# What suits a minibinder to ribosomal protein uS17?

Target, bacterial small ribosomal subunit protein uS17: MSVQDANVKKSKPLQGVVTSDKMDKAGVCTVERMVRHTRYGKYVKRRTKIMFHDEKNQCKVGDSVLIIPSRPHSARKRFDLLKVVETAKA
Starting binder, an 89-residue minibinder: GPASPKEILEAIVDKVIASKAIFYRVRRRLRAIKAAGLSDRETAREMRRILASIGLGHLEASDEDMATVFDYLMDIMEILRKKMGLPDQ

## The site and the starting design

Where does the binder sit? It lies against a patch of strands and one loop on the target. The loop supplies Ser11, Lys12 and Pro13. The strands supply Leu14 and Gln15, then Leu66, Ile68 and Pro69, then the stretch from Asp80 to Glu86. The patch is therefore mostly apolar, with charged residues towards its edges.

Which parts of the binder touch it? Two helices do the work. On helix 1, Leu9 rests on the target's Ile68 and Leu82, Lys6 contacts Ile68 and Asp80 and hydrogen-bonds to the backbone of Leu81, and Asp14 forms a salt bridge with the target's Lys83. Val13 and Ile17 also lie against that lysine. On helix 4, Tyr72, Asp75 and Ile76 gather around Pro13, Ile79 sits over Leu14, Gln15 and Leu66, and the binder's own Lys83 reaches Gln15, Ser64, Val85 and Glu86.

How firm is all this? Structures, gains, losses and null results alike are computed estimates, not measurements. Each candidate below is compared with the incumbent, the best design so far.

## Asp14→Glu/Tyr72→Val/Asp75→Trp/Ile79→Ser

Is the interaction with the target likely to be reinforced by Asp14→Glu/Tyr72→Val/Asp75→Trp/Ile79→Ser?

Prediction: No, likely undermined, and by a wide margin. In the incumbent, Asp14 pairs with the target's Lys83, Tyr72 covers Pro13 and Pro69, Asp75 touches Pro13, and Ile79 fills the space by Leu14, Gln15 and Leu66. With all four changed, the model yields no trustworthy placement, so no new contacts can be read. One plausible factor is that serine is too small and polar for the apolar surroundings of position 79, but the four mutations cannot be separated. The starting design remains the incumbent.

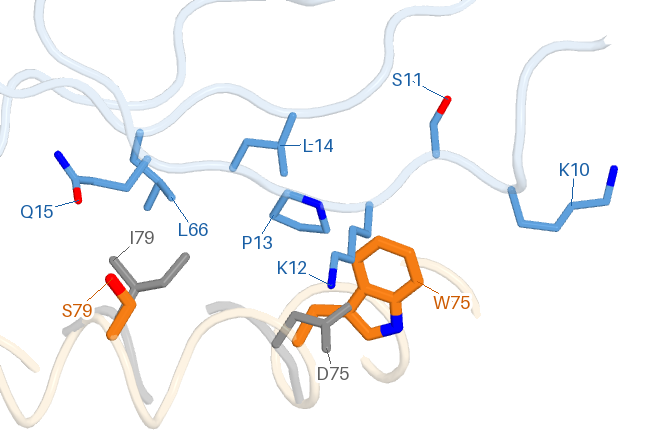
Asp75→Trp and Ile79→Ser near target residues Lys10 to Gln15 and Leu66, with the variant laid onto the earlier design's pose; old side chains are gray, new ones orange and target residues blue. Throughout, dashed lines are the polar contacts of just the one model drawn; the discussion ignores those that don't recur across predictions.

## Ile79→Leu

What consequence does Ile79→Leu have for the binding of the binder to the target?

Prediction: Binding becomes much weaker. This is a single mutation, so the loss belongs to it alone. Ile79, on helix 4, touches the target's Leu14, Gln15 and Leu66; with leucine there, the complex is no longer modelled with confidence. Leucine is just as greasy and about as large, so the difference probably lies in the shape of the side chain, since isoleucine branches closer to the helix. The incumbent is unchanged.

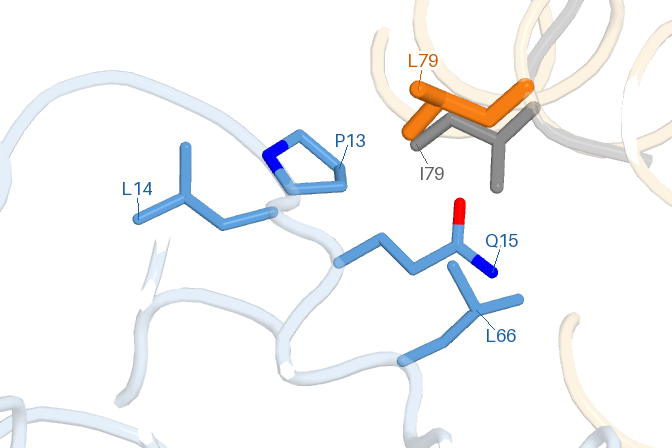
Ile79→Leu beside the target's Pro13, Leu14, Gln15 and Leu66.

## Tyr72→Asp/Ile79→Val

What happens to binding in the Tyr72→Asp/Ile79→Val variant?

Prediction: It likely goes down, and steeply. Tyr72 lies over the target's Pro13 and Pro69, and Ile79 over Leu14, Gln15 and Leu66. Neither new side chain can be assigned reliable contacts. Aspartate is small and charged, a poor replacement for an aromatic ring against two prolines, and this may contribute. Valine also trims the side chain at 79, so the pair shares the blame. Neither mutation is kept.

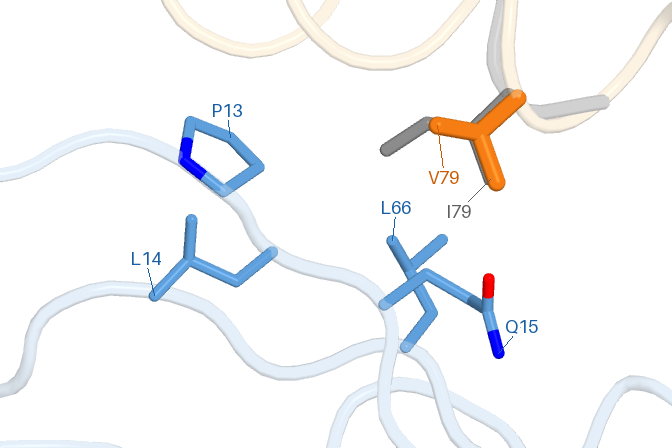
Ile79→Val beside the target's Pro13, Leu14, Gln15 and Leu66, with the variant laid onto the earlier design's pose.

## Glu10→Leu/Lys83→Leu

How does Glu10→Leu/Lys83→Leu look for binding?

Prediction: Promising: binding improves. On helix 1, Glu10 has only a marginal contact with the target's Leu82, whereas Leu10 settles against the target's Lys83. On helix 4, the binder's Lys83 gives up a hydrogen bond to Ser64 and a salt bridge with Glu86, yet Leu83 still covers Gln15 and Val85. Ile17 loses its firm contact with the target's Lys83. The likely reading is that added apolar contact outweighs the lost polar ones, though the pair does not show which mutation helps. Both are carried forward in the new incumbent.

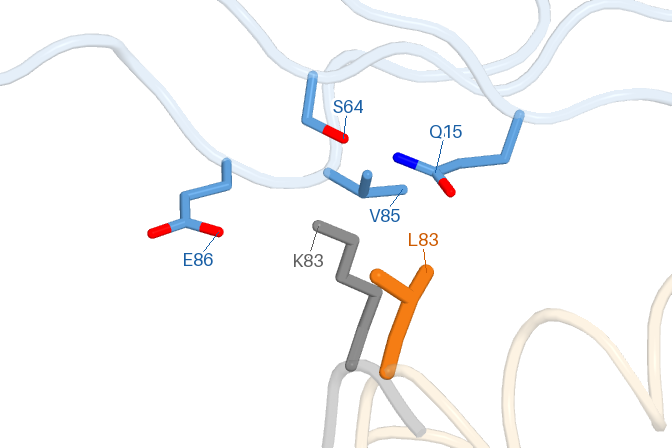
Lys83→Leu on the binder beside the target's Gln15, Ser64, Val85 and Glu86.

## Tyr72→Phe

What's the verdict on Tyr72→Phe?

Prediction: Unfavourable, with far weaker binding. The mutation removes a single hydroxyl group and keeps the aromatic ring that lies over the target's Pro13 and Pro69. Even so, no dependable pose emerges. The loss suggests that some polarity on the ring is useful here, but the incumbent's contacts show no hydrogen bond from Tyr72, so they do not really account for so large a drop. Tyrosine stays.

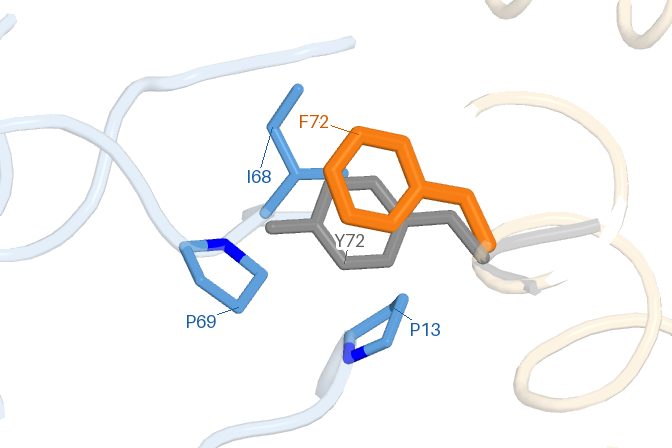
Tyr72→Phe beside the target's Pro13, Ile68 and Pro69, with the variant laid onto the earlier design's pose.

## Lys6→Trp/Val13→Glu/Ile17→Asp/Ile79→Val

Predict the direction in which Lys6→Trp/Val13→Glu/Ile17→Asp/Ile79→Val shifts affinity for the target.

Prediction: Downward; affinity likely drops a long way. Lys6 touches Ile68 and hydrogen-bonds to the backbone of the target's Leu81. Val13 and Ile17 make only light contact around the target's Lys83, while Ile79 is well buried against Leu14, Gln15 and Leu66. The variant's pose is too uncertain to show what replaces these contacts. Tryptophan cannot supply lysine's charged amine at position 6, which may matter, but with four mutations at once no single culprit emerges. None is adopted.

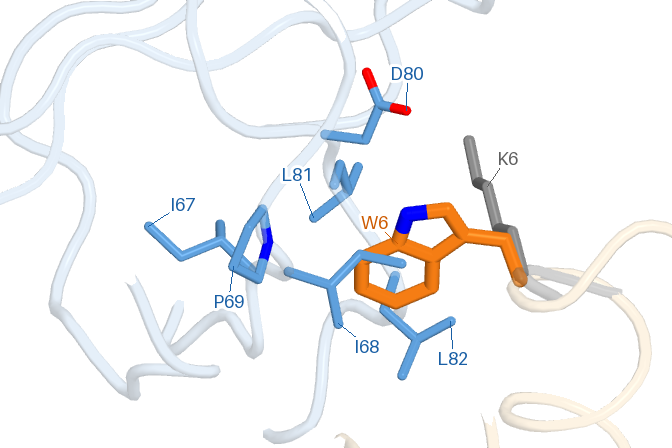
Lys6→Trp beside the target's Ile67, Ile68, Pro69, Asp80, Leu81 and Leu82, with the variant laid onto the earlier design's pose.

## Lys6→Gln/Leu10→Phe

Is the interaction with the target likely to be reinforced by Lys6→Gln/Leu10→Phe?

Prediction: No, likely undermined, again severely. Before the change, Lys6 combines contact with Ile68 and a hydrogen bond to the backbone of Leu81, and Leu10 rests on the target's Lys83. Afterwards the model cannot place the binder with confidence. Glutamine is shorter than lysine and uncharged, so it may not reach the same partners; phenylalanine is bulkier than leucine and could be equally at fault. The incumbent keeps Lys6 and Leu10.

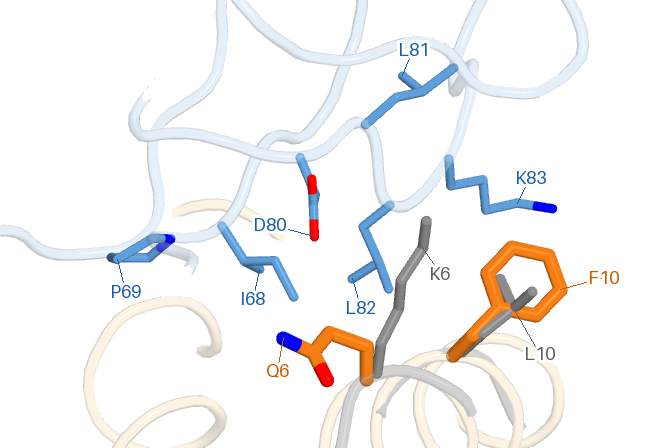
Lys6→Gln and Leu10→Phe beside the target's Ile68, Pro69, Asp80, Leu81, Leu82 and Lys83, with the variant laid onto the earlier design's pose.

## Ile79→Ala

What consequence does Ile79→Ala have for the binding of the binder to the target?

Prediction: Binding becomes much weaker. Ile79 spans the target's Leu14, Gln15 and Leu66, and alanine leaves most of that space empty. The predicted complex loses its definition. Since nothing else changes, the loss can be assigned to this position, and missing apolar bulk is the simplest explanation. Isoleucine is retained.

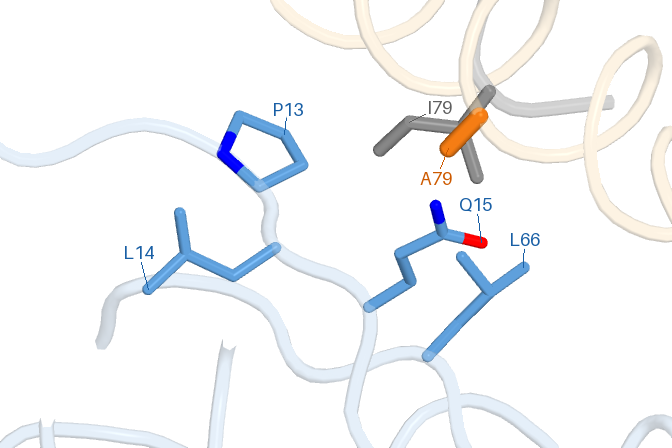
Ile79→Ala beside the target's Pro13, Leu14, Gln15 and Leu66.

## Ile79→Phe

What happens to binding in the Ile79→Phe variant?

Prediction: It likely goes down, and sharply. Here the new contacts can be read: Phe79 still touches the target's Gln15 but loses Leu14 and Leu66, and the neighbouring Leu83 lets go of Gln15 too. The ring is probably too large or too flat for the space isoleucine fills, so extra apolar surface brings no benefit. The incumbent stands.

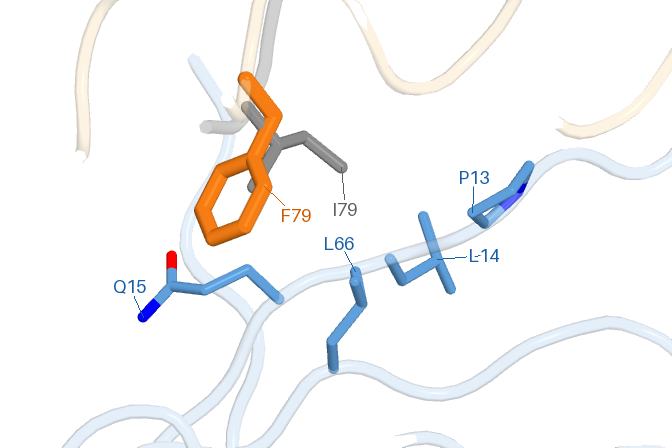
Ile79→Phe beside the target's Pro13, Leu14, Gln15 and Leu66.

## Leu9→Ser

How does Leu9→Ser look for binding?

Prediction: Poor; binding deteriorates greatly. Leu9, on helix 1, sits against the target's Ile68 and Leu82, an apolar pair. Serine is smaller and polar, and with it the binder has no reliably modelled position. Losing greasy contact with two greasy residues is a reasonable explanation, and as a lone mutation it carries the whole effect. Leu9 is kept.

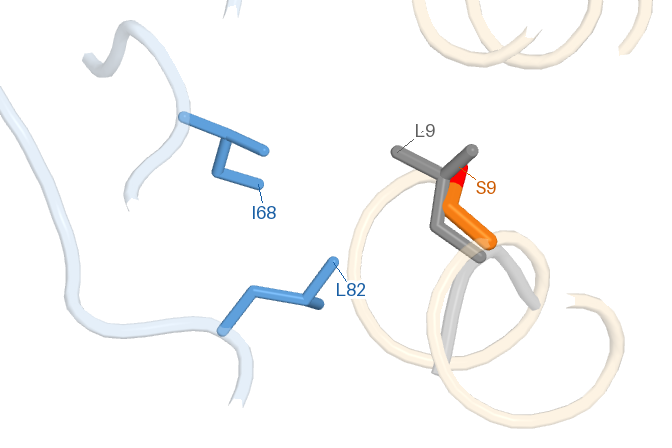
Leu9→Ser beside the target's Ile68 and Leu82, with the variant laid onto the earlier design's pose.

## Ile17→Gln/Tyr72→Val

What's the verdict on Ile17→Gln/Tyr72→Val?

Prediction: Unfavourable, with far weaker binding. Ile17 only grazes the target's Lys83, whereas Tyr72 lies firmly over Pro13 and Pro69. Neither replacement has contacts that can be trusted. Valine removes the aromatic ring from the proline surface, which probably hurts, but the contribution of Gln17 is not isolated. Both original residues remain.

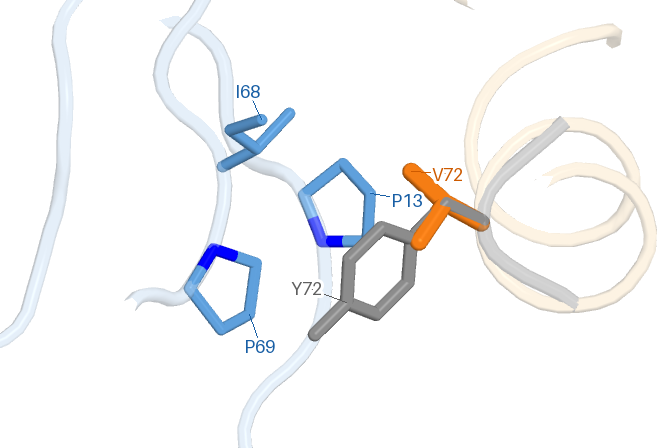
Tyr72→Val beside the target's Pro13, Ile68 and Pro69, with the variant laid onto the earlier design's pose.

## Asp75→Thr

Predict the direction in which Asp75→Thr shifts affinity for the target.

Prediction: Upward; affinity likely rises. Asp75, on helix 4, touches the target's Lys12 and Pro13; Thr75 keeps Pro13 and gives up Lys12. A contact is lost, so the contacts alone do not explain the gain. An uncharged side chain may simply sit more comfortably beside proline. The mutation stands alone, so the improvement is its own, and Thr75 joins the incumbent.

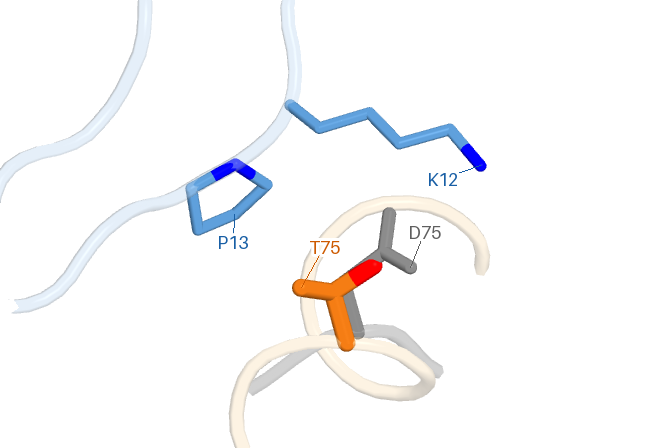
Asp75→Thr beside the target's Lys12 and Pro13.

## Pro5→Ile/Ile17→Met/Lys20→Glu/Tyr72→Trp

Is the interaction with the target likely to be reinforced by Pro5→Ile/Ile17→Met/Lys20→Glu/Tyr72→Trp?

Prediction: Yes, likely reinforced. Trp72 keeps Tyr72's contacts with the target's Pro13 and Pro69 and adds Ile68. Met17 lies firmly against the target's Lys83, which Ile17 merely grazed. Positions 5 and 20 have no steady contact with the target before or after, and Leu83 loses Gln15. The larger aromatic surface at 72 is a likely contributor, but the four mutations arrive together and the credit cannot be divided. All four enter the incumbent.

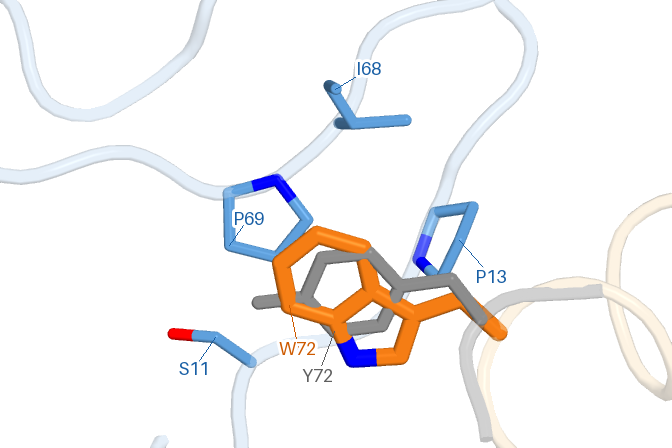
Tyr72→Trp beside the target's Ser11, Pro13, Ile68 and Pro69.

## Asp14→Met/Ile79→Val

What consequence does Asp14→Met/Ile79→Val have for the binding of the binder to the target?

Prediction: Binding becomes much weaker. Asp14 holds a salt bridge with the target's Lys83, and methionine, having no charge, cannot. Valine at 79 is one carbon shorter than the isoleucine that meets Leu14, Gln15 and Leu66. The modelled pose is unreliable, and either loss could be behind it. The incumbent is untouched.

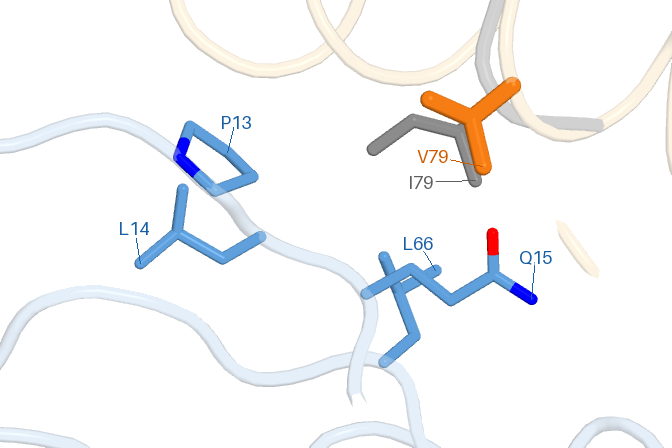
Ile79→Val beside the target's Pro13, Leu14, Gln15 and Leu66, with the variant laid onto the earlier design's pose.

## Leu9→Tyr/Trp72→Tyr

What happens to binding in the Leu9→Tyr/Trp72→Tyr variant?

Prediction: It likely goes down, by a large amount. Leu9 meets Ile68 and Leu82, and Trp72 meets Pro13, Ile68 and Pro69. No firm contacts can be given for the two tyrosines. Tyrosine at 72 was acceptable in earlier incumbents, so the bulkier, more polar residue at position 9 is a reasonable suspect, though this pair does not prove it. Leu9 and Trp72 stay.

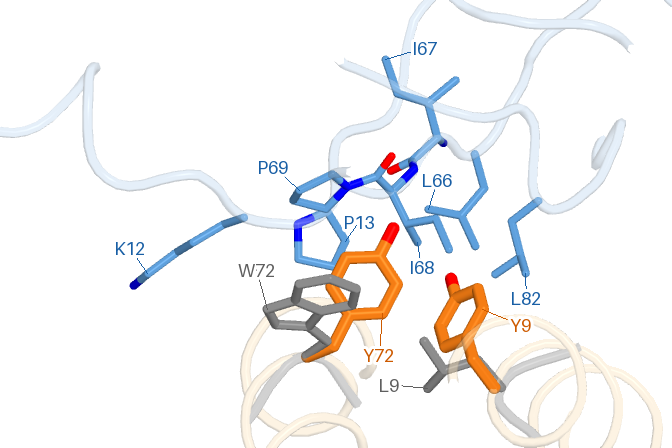
Trp72→Tyr and Leu9→Tyr beside the target's Lys12, Pro13, Leu66 to Pro69 and Leu82, with the variant laid onto the earlier design's pose.

## Leu10→Tyr/Asp14→Tyr/Ile76→Leu/Leu83→Tyr

How does Leu10→Tyr/Asp14→Tyr/Ile76→Leu/Leu83→Tyr look for binding?

Prediction: Poor; binding deteriorates severely. In the incumbent, Leu10 and Asp14 both engage the target's Lys83, Ile76 touches Pro13 and Leu66, and Leu83 touches Val85. The candidate has no dependable pose. Replacing Asp14 removes the negative charge that pairs with lysine, one likely cost among several that cannot be told apart. None of the four is kept.

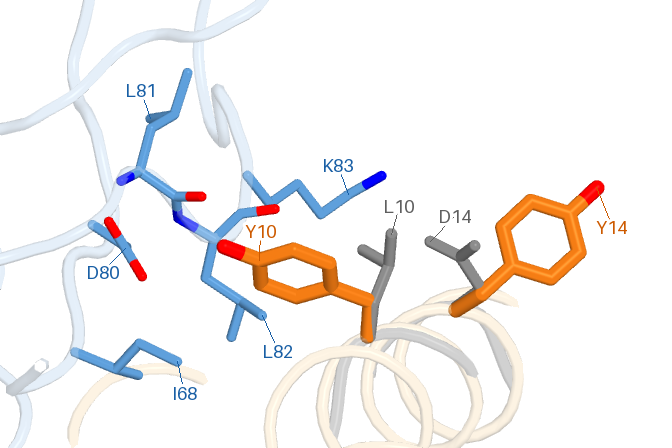
Leu10→Tyr and Asp14→Tyr beside the target's Ile68, Asp80, Leu81, Leu82 and Lys83, with the variant laid onto the earlier design's pose.

## Ile79→Ala, now alongside Trp72 and Thr75

What's the verdict on Ile79→Ala in this newer background?

Prediction: Unfavourable, with far weaker binding. This time the contacts are visible. Ala79 has only a faint touch on the target's Gln15, and Leu14 and Leu66 are lost. Helix 1 changes as well: Leu10 moves from the target's Lys83 to Leu82, and Asp14 loses its salt bridge. Too little side chain at 79 probably loosens the fit beyond its own position. The incumbent keeps Ile79.

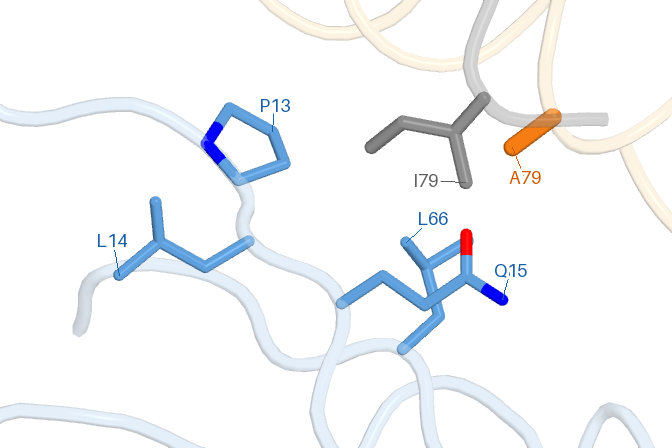
Ile79→Ala beside the target's Pro13, Leu14, Gln15 and Leu66.

## The best design

Which candidate finishes ahead? It is the one that combines Glu10→Leu, Lys83→Leu, Asp75→Thr, Pro5→Ile, Ile17→Met, Lys20→Glu and Tyr72→Trp. It is predicted to be far better than the starting design, with a confidently modelled interface.

Final binder: GPASIKEILLAIVDKVMASEAIFYRVRRRLRAIKAAGLSDRETAREMRRILASIGLGHLEASDEDMATVFDWLMTIMEILRKLMGLPDQ

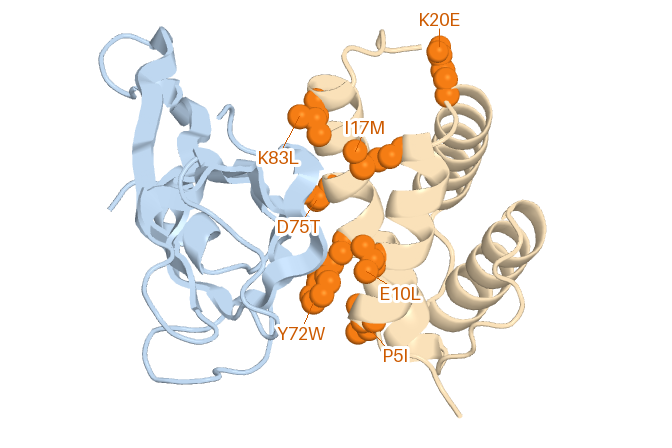
The whole final complex, with the target in pale blue, the binder in pale orange and the side chains that differ from the start as orange spheres.

## What this target wants from a binder

Which position is least forgiving? The predictions favor isoleucine at 79, against Leu14, Gln15 and Leu66. Leucine, alanine and phenylalanine each fail there on their own; valine and serine fail only in company, so their individual costs are less certain.

What belongs over Pro13 and Pro69? A broad aromatic residue with some polar character at 72: tryptophan or tyrosine. Phenylalanine alone is predicted to be much worse, for reasons the contacts leave open. Beside it, threonine at 75 is favored over aspartate.

What does helix 1 need? An apolar leucine at 9, facing Ile68 and Leu82; serine there is costly by itself. Lys6, with its hydrogen bond to the backbone of Leu81, and Asp14, with its salt bridge to the target's Lys83, are best left alone, although their replacements were only tried in combination. Leucine at 10 and methionine at 17 also suit the target's Lys83, again judging from grouped mutations.

What about the far end of helix 4? Leucine at 83, near Val85, appears in the best design despite the polar contacts it gives up, though its own share of the gain is unknown.

What should be avoided? Above all, resizing or reshaping the side chain at 79, and putting small polar residues where the target is apolar.